Target, the HTH crp-type domain-containing protein from Betaproteobacteria: MTDKLRTALVAMEEMALLPAPQRVARRLALMAEGYGQWTDAGRSRRVIALSQEELSLMLALSRQTINQILKDLQARGLLQVHRGEIEVCDLPALRAAGG

Starting antibody Fv, numbered sequentially along each chain: VH: QVQLTESGPGLVAPSQSLSITCTVSGFSLTNNQVHWVRQPPGKGLEWLVVIISDGDASYNSALKSRLSISKDNSKSQVFLKMNSLQTDDTAMYYCARFGYDAYWGQGTTLTVSS VL: DIELTQSPATLSVTPGDSVSLSCRASQSIDAFLHWYQQKSHESPRLLIKYASTLESGIPSRFSGSGSGTDFTLSINSVETEDFGMYFCQQMFTSRSTFGGGTKLEIK

Folding the sequences together gives this model.
């Protein structure tokens, strides 16, 4: 019991130490797993019903930080932001960005 | 089919401004990003700017004071403006969409000469 | 900004030779490195994406490897159509950058 709890706490600490961009990419890639098939050149696009405010709360990051990270990922072609939704455009690349 | 096509003035005098247009087809500017990249004759590629779906942009820091980018979603056009042109701004100017695949326009040549 | 240093600047070879081109990043970019070929008066052509993934339609004699800061493009048995310029590009950030290029020319 105590050893299993200690192991879980260390894992949680390590995840909390990841850079914010990696944490965002990781969370979005996990949420997109299992949805749809790649539809553009053998890739599927997946839509996550998630606002930037919700993502901000999930990761304990400011709205400003979330917004900047999402802008970078859009510029790189990994995702697209819509009102109340996030469309994953390149799941393999987004997964890689999450480590 | 994704296509990007650049058009511009060709020849411009020093100190004047450049305005070039990227016309896209096969995708929507409301759902995609567009980059501008230039290539001086016989030299490498230099990234200039990206505009994303909501109209926000990120610029090459060395050129930021001279660059601006905008778009018209309904016309499928992206506009690049560069002020205070000098002869070393002579280059081929490309627009591109990067991501899982890369799509480049054919480029438009700008010559800055007196 | 992240600098990409390509070497050598020029590589002179005979068709049939196998070659390797280097791209080194000034900081870790994980695997977010792409390789392009550019022939005279043409737009760049994507060869390898994400360090090692061959783009559709590119001959299998092209391959890529590396992660972090050191990346290699390999061409097994160079063909006459392969001569031209080769560039690496990082997309680790929205502020993309390109290497200075390697010219592959006939000996």
């Amino acid at each position: 019991m105590t050893d299993k709890l200690r192991t879980a706490l260390v894992a949680m600490e390590e995840m909390a130490l990841l850079p914010a961009p990696q944490r965002v990419a990781r969370r979005l890639a996990l949420m997109a797993e299992g949805y749809g098939q790649w539809t553009d050149a053998g890739r599927s696009r997946r839509v996550i019903a998630l606002s930037q405010e919700e993502l901000s709360l999930m990761l304990a990051l400011s709205r400003q930080t979330i917004n900047q990270i999402l802008k970078d990922l859009q510029a790189r072609g990994l995702l697209q932001v819509h009102r109340g939704e996030i469309e994953v455009c390149d799941l393999p690349a987004l997964r890689a960005a999450g480590g | 089919q994704v296509q990007l096509t650049e058009s511009g003035p060709g020849l411009v005098a020093p100190s004047q401004s450049l305005s070039i247009t990227c016309t896209v087809s096969g995708f929507s500017l409301t759902n995609n990003q567009v980059h501008w990249v230039r290539q001086p004759p016989g030299k490498g590629l230099e990234w200039l700017v990206v505009i994303i779906s909501d109209g926000d942009a990120s610029y090459n820091s060395a050129l930021k004071s001279r660059l601006s980018i905008s778009k018209d979603n309904s016309k499928s056009q992206v506009f690049l403006k560069m002020n205070s042109l000098q002869t070393d701004d002579t280059a081929m100017y490309y627009c591109a969409r990067f991501g899982y695949d890369a799509y480049w326009g054919q480029g438009t040549t700008l010559t800055v000469s007196s | 900004d992240i600098e990409l240093t390509q070497s050598p600047a020029t590589l002179s070879v005979t068709p049939g030779d196998s070659v390797s081109l280097s791209c080194r990043a000034s900081q870790s970019i994980d695997a977010f490195l792409h390789w392009y070929q550019q022939k005279s008066h043409e737009s760049p052509r994507l060869l390898i994406k994400y360090a090692s993934t061959l783009e559709s339609g590119i001959p299998s004699r092209f391959s890529g490897s590396g992660s972090g800061t050191d990346f290699t493009l390999s061409i097994n048995s160079v063909e006459t159509e392969d001569f031209g310029m080769y560039f690496c590009q990082q997309m680790f950030t929205s502020r993309s950058t390109f290497g200075g290029g390697t010219k592959l020319e006939i000996k």

All structures and effects on binding were computed with a model, not measured.

## Variant 1: VL F92L

VL F92L was predicted to diminish binding sharply relative to the starting design, which remained the reference. In CDR-L3, Phe92 had hydrogen-bonded to target Arg76 through its backbone. With leucine, the Fv could not be placed reliably. Leucine offers the same backbone groups, so that contact did not explain the loss.

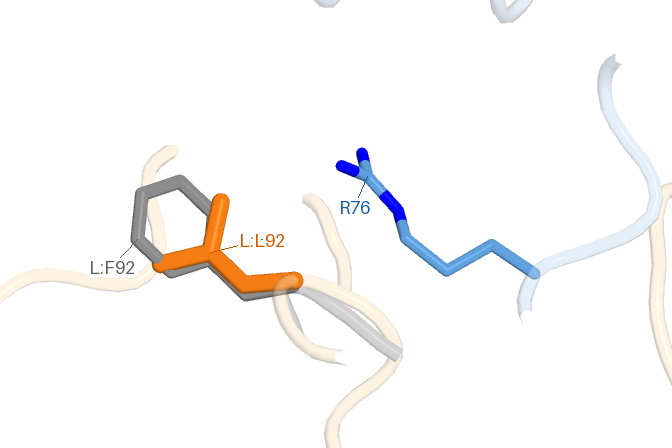
VL F92L beside target Arg76, with the old side chain gray, the new one orange and the target blue. Only one of the repeated predictions is pictured each time, with dashes for its possible hydrogen bonds; the text goes by what most predictions agree on, which may be fewer bonds.

## Variant 2: VL F92G

VL F92G was predicted to boost binding and became the reference. Gly92 lost the backbone hydrogen bond and only grazed target Arg76, while VH Asn31 gained a backbone hydrogen bond to target Gln80. Glycine's flexibility may have let the Fv settle in a way that phenylalanine and leucine did not.

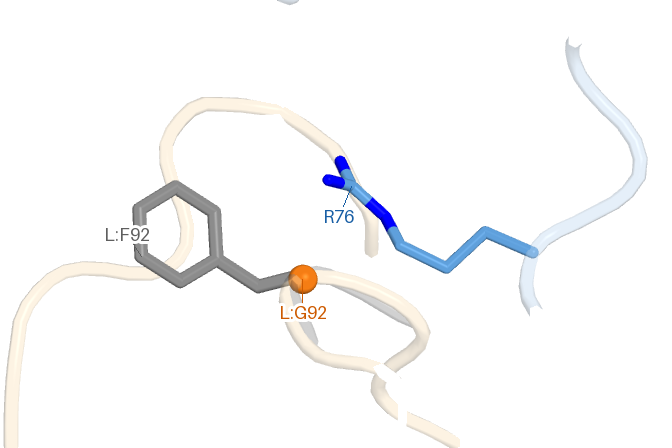
VL F92G beside target Arg76.

## Variant 3: VH I52S

VH I52S was far inferior by the score and was dropped. Ile52 in CDR-H2 had rested against target Lys71, Gln74 and Ala75; the variant had no dependable binding mode. A small, polar serine probably could not cover this stretch of helix as the branched hydrocarbon had.

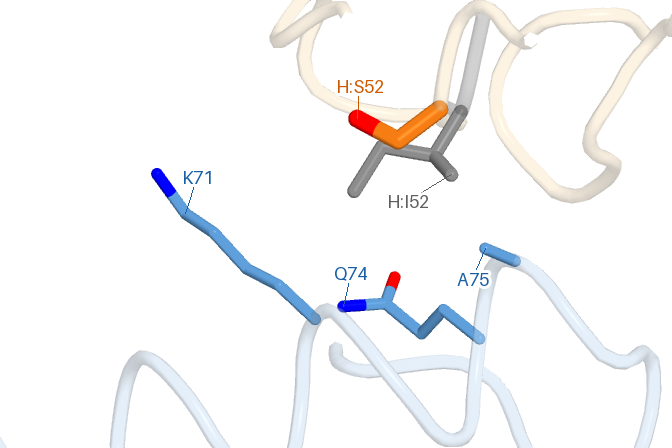
VH I52S laid onto the reference pose, with target Lys71, Gln74 and Ala75.

## Variant 4: VH Y100E

VH Y100E left predicted binding about the same and was not kept. Like tyrosine, glutamate at this CDR-H3 position lay against target Asp90, although it brought two negative charges together. Tolerance of that pairing suggested that the aromatic ring had contributed little.

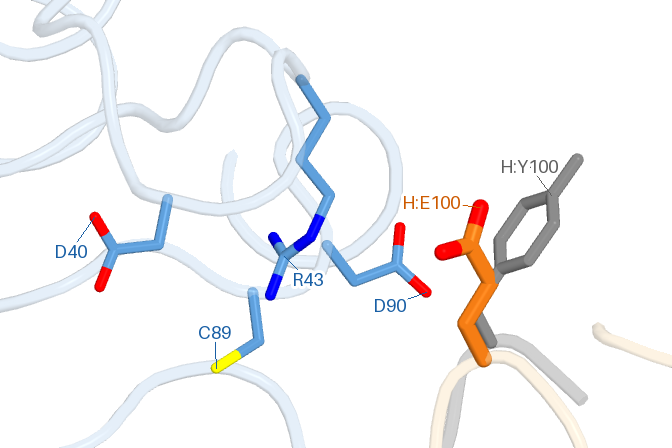
VH Y100E with target Asp40, Arg43, Cys89 and Asp90.

## Variant 5: VH N31D + VH Y100A

VH N31D + VH Y100A was superior by the score, and both substitutions entered the reference. In CDR-H1, position 31 exchanged its backbone hydrogen bond to target Gln80 for packing against target His82, a plausible partner for a carboxylate. VH Ala100 only brushed target Asp90, where tyrosine had packed. This comparison could not apportion the gain between them.

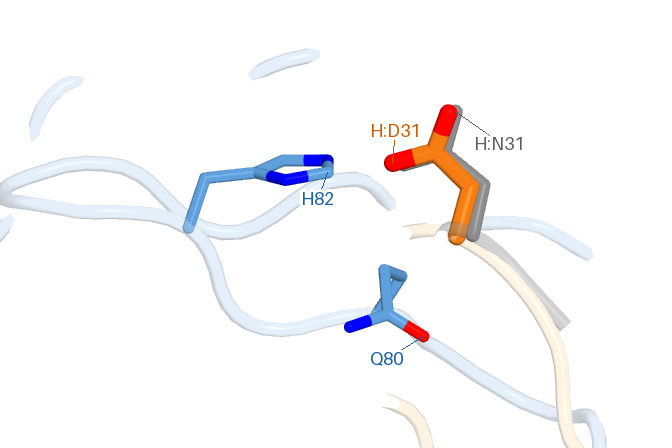
VH N31D with target Gln80 and His82.

## Variant 6: VH G99E

VH G99E was expected to hurt binding badly and was discarded. Gly99 in CDR-H3 had sat just within reach of target Arg76 and Gly77, and glutamate left the modelled complex uncertain. Despite the nearby positive charge, there may have been no room for a long side chain, or the loop may have needed glycine's backbone freedom.

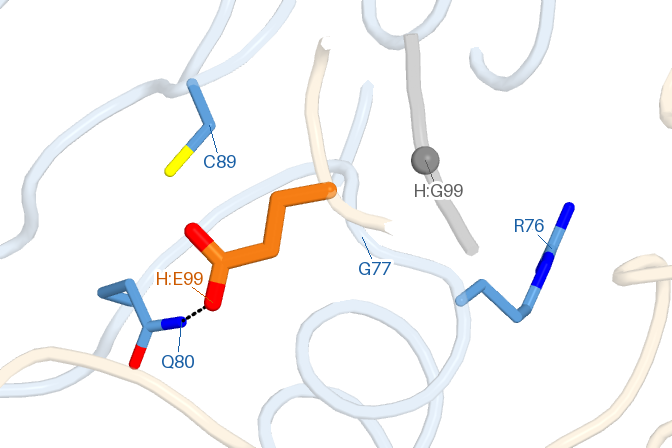
VH G99E with target Arg76, Gly77, Gln80 and Cys89.

## Variant 7: VH S53L + VL S94R

VH S53L + VL S94R was predicted to diminish binding greatly, so the reference stood. VH Ser53 in CDR-H2 had hydrogen-bonded to target Gln74, while VL Ser94 in CDR-L3 had met target Asp72 through packing and a backbone hydrogen bond. No reliable arrangement emerged for the variant. Losing a hydroxyl or crowding either site could have been responsible, but neither substitution was tested alone.

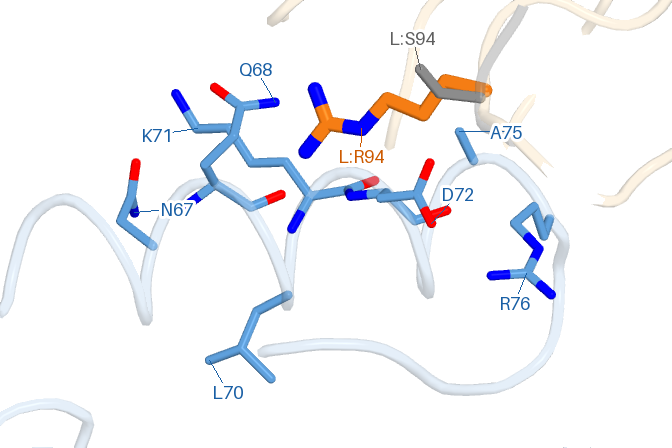
VL S94R laid onto the reference pose, with target residues including Lys71, Asp72, Ala75 and Arg76.

## Variant 8: VL K49R

VL K49R made no appreciable difference to the score and was not adopted. The framework lysine had made no consistent target contact, and arginine only just reached target Asp90. Keeping the same charge at the edge of the interface apparently changed little.

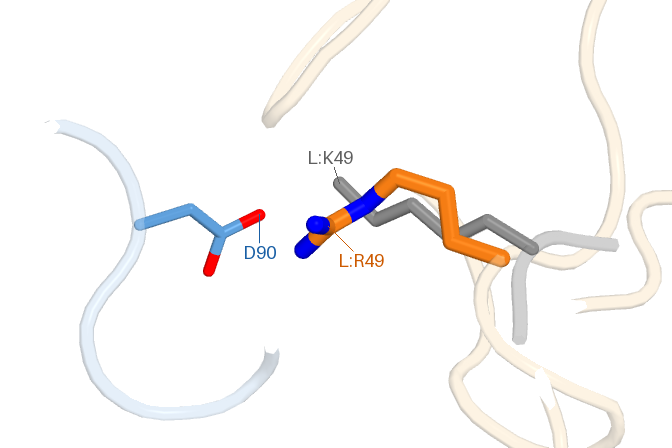
VL K49R near target Asp90.

## Variant 9: VH N32D

With VH N32D, predicted binding was essentially unchanged, and asparagine was retained. Both residues at this CDR-H1 position made only glancing contact with target Gln80. They are similar in shape, and the added charge found no evident partner.

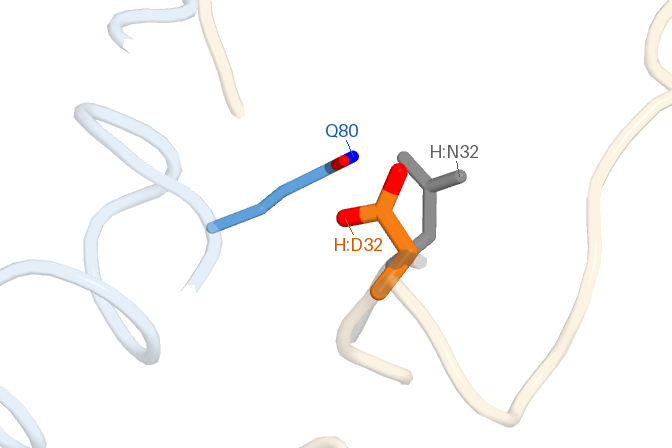
VH N32D near target Gln80.

## Variant 10: VL Y50L

VL Y50L was expected to help binding and was carried into the reference. Tyr50 in CDR-L2 had hydrogen-bonded to target Asp90 and packed against target Ala93. Leucine gave up the hydrogen bond but covered both Pro92 and Ala93 of the target. An aliphatic side chain seemed to suit these nonpolar helix residues well enough to outweigh the lost bond.

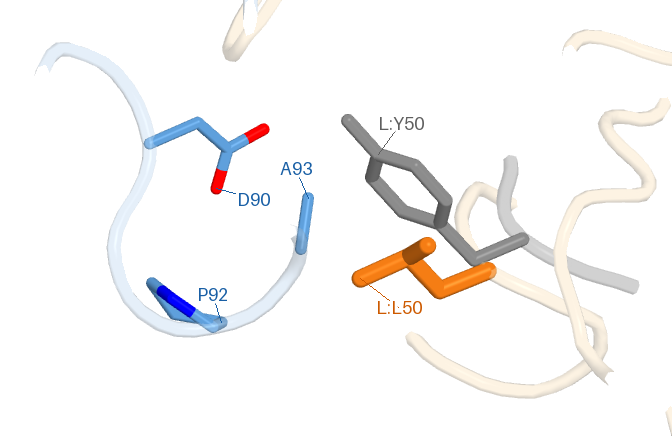
VL Y50L with target Asp90, Pro92 and Ala93.

## Variant 11: VL T93E

By the score, VL T93E was much inferior, and it was set aside. Thr93 in CDR-L3 had scarcely contacted target Arg76. Glutamate could in principle pair with arginine, yet the model found no convincing placement for the Fv. So light a contact did not account for the loss; an altered loop shape was one possibility.

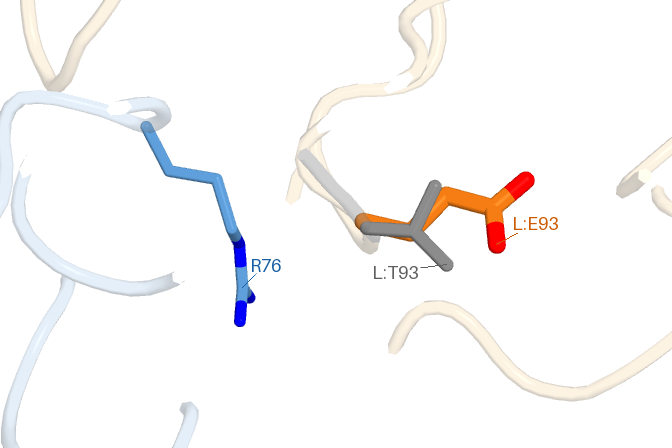
VL T93E laid onto the reference pose, with target Arg76.

## Variant 12: VH F98E + VL F32R

VH F98E + VL F32R was expected to hurt binding severely and was rejected. VL Phe32 in CDR-L1 had covered target Leu78, Ala93, Ala96 and Ala97, whereas VH Phe98 in CDR-H3 had only skimmed target Arg76 and Gly77. With both rings replaced by charged groups, the docking became unreliable. Arginine probably suited the hydrophobic patch poorly, though its effect could not be separated from that of the glutamate.

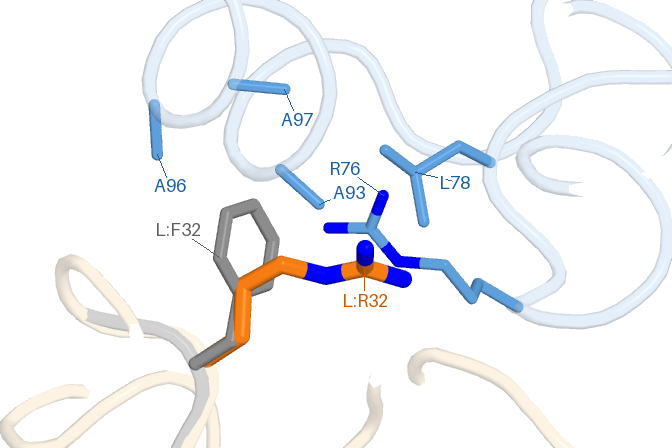
VL F32R laid onto the reference pose, with target Arg76, Leu78, Ala93, Ala96 and Ala97.

## Variant 13: VH D31S

VH D31S scored about level with the reference, which kept aspartate. Packing against target His82 gave way to faint contacts with target Gln80 and His82. Neither a negative charge nor close packing therefore appeared essential here.

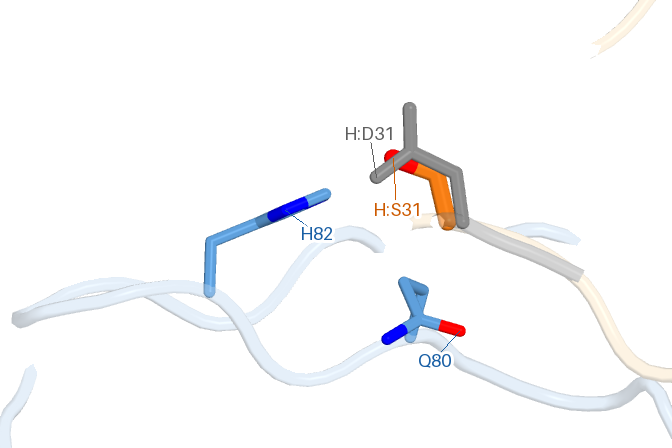
VH D31S with target Gln80 and His82.

## Variant 14: VH D31N

The reversion VH D31N was predicted to diminish binding and was not retained. Asparagine lay against target His82 just as aspartate had, so the contacts did not explain the difference. The result isolated an advantage of aspartate over asparagine in this background, though charge alone was an unlikely cause, since neutral serine had been tolerated.

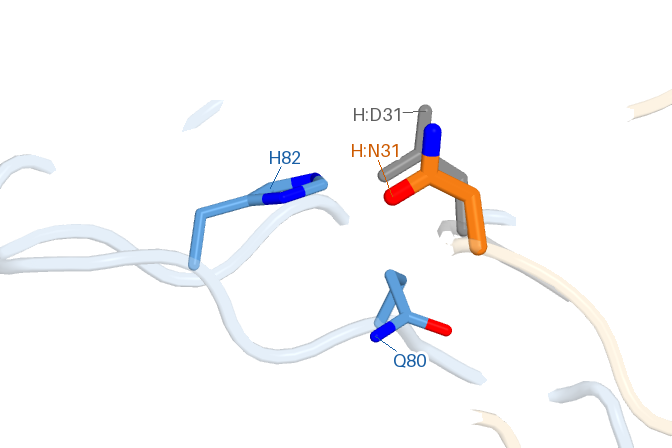
VH D31N with target Gln80 and His82.

## Variant 15: VH D31Y + VL T93Y

VH D31Y + VL T93Y was far inferior by the score, leaving the reference in place. VH Asp31 had packed against target His82, and VL Thr93 had lightly touched target Arg76. The variant yielded no trustworthy complex. Either bulky ring might have crowded its site, and this pair alone could not show which.

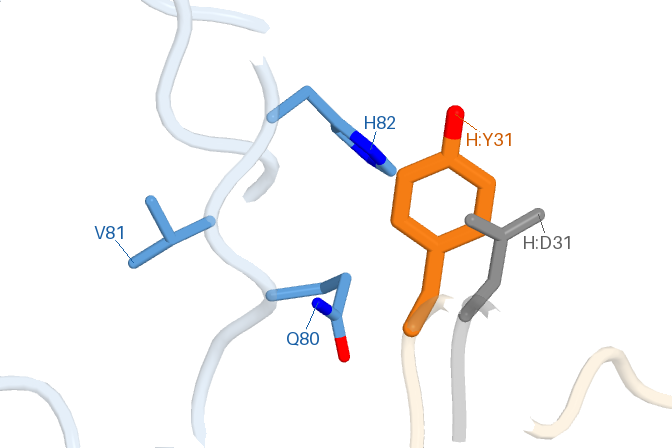
VH D31Y laid onto the reference pose, with target Gln80, Val81 and His82.

## Variant 16: VH D31Y

On its own, VH D31Y was predicted to diminish binding steeply and was also discarded. Once tyrosine replaced the aspartate beside target His82, the Fv again lacked a well-defined position. This substitution thus sufficed for a large loss, leaving the effect of VL T93Y unknown. Excess bulk was a reasonable inference, as all three smaller residues had given a defined interface.

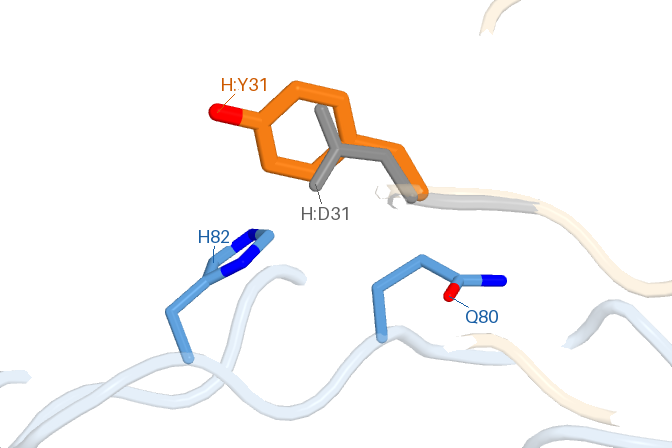
VH D31Y with target Gln80 and His82.

## Final design

The best design was variant 10, which carried VH N31D + VH Y100A + VL Y50L + VL F92G. It was far superior to the starting design by the score, and its interface was predicted with confidence.

Final sequence: VH: QVQLTESGPGLVAPSQSLSITCTVSGFSLTDNQVHWVRQPPGKGLEWLVVIISDGDASYNSALKSRLSISKDNSKSQVFLKMNSLQTDDTAMYYCARFGADAYWGQGTTLTVSS VL: DIELTQSPATLSVTPGDSVSLSCRASQSIDAFLHWYQQKSHESPRLLIKLASTLESGIPSRFSGSGSGTDFTLSINSVETEDFGMYFCQQMGTSRSTFGGGTKLEIK

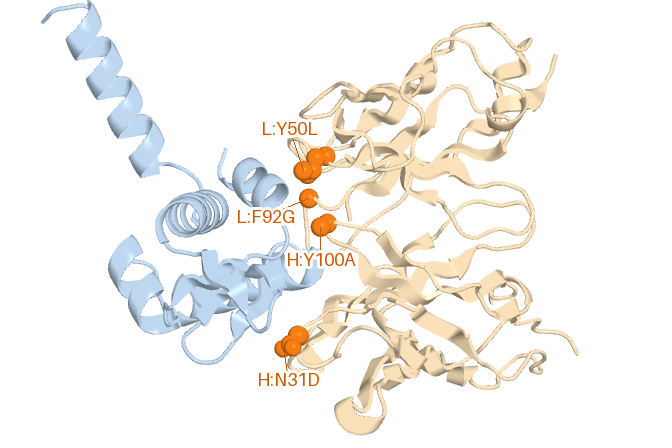
The whole final complex, with the target pale blue, the binder pale orange and side chains that differ from the start as orange spheres.

## What the predictions favored

On the target helix spanning Lys71 to Arg76, the predictions favored close packing flanked by polar contacts. VH Gln33, Val50 and Ile52 gathered around target Ala75, whose backbone hydrogen-bonded to VH His35. VH Asp54 and Asp56 formed salt bridges with target Lys71, and VH Ser53 hydrogen-bonded to target Gln74 and Gln80. VL Met91 held target Arg76 by packing and a backbone hydrogen bond, and VL Ser94 lay against target Asp72. Of these binder positions, only VH 52 was varied alone, with hydrophobic isoleucine strongly preferred to serine.

The target's nonpolar patch of Leu78, Pro92, Ala93, Ala96 and Ala97 was best served by hydrophobic partners, VL Phe32 and Leu50. The predictions also favored glycine at VL 92 and VH 99, and aspartate or serine at VH 31, while VH 100 needed no ring.

They disfavored leucine at VL 92, tyrosine and to a lesser degree asparagine at VH 31, and glutamate at VH 99 or VL 93, despite the nearby target Arg76. Jointly enlarging VH Ser53 and VL Ser94, or jointly replacing VH Phe98 and VL Phe32 with charged residues, was also expected to hurt greatly.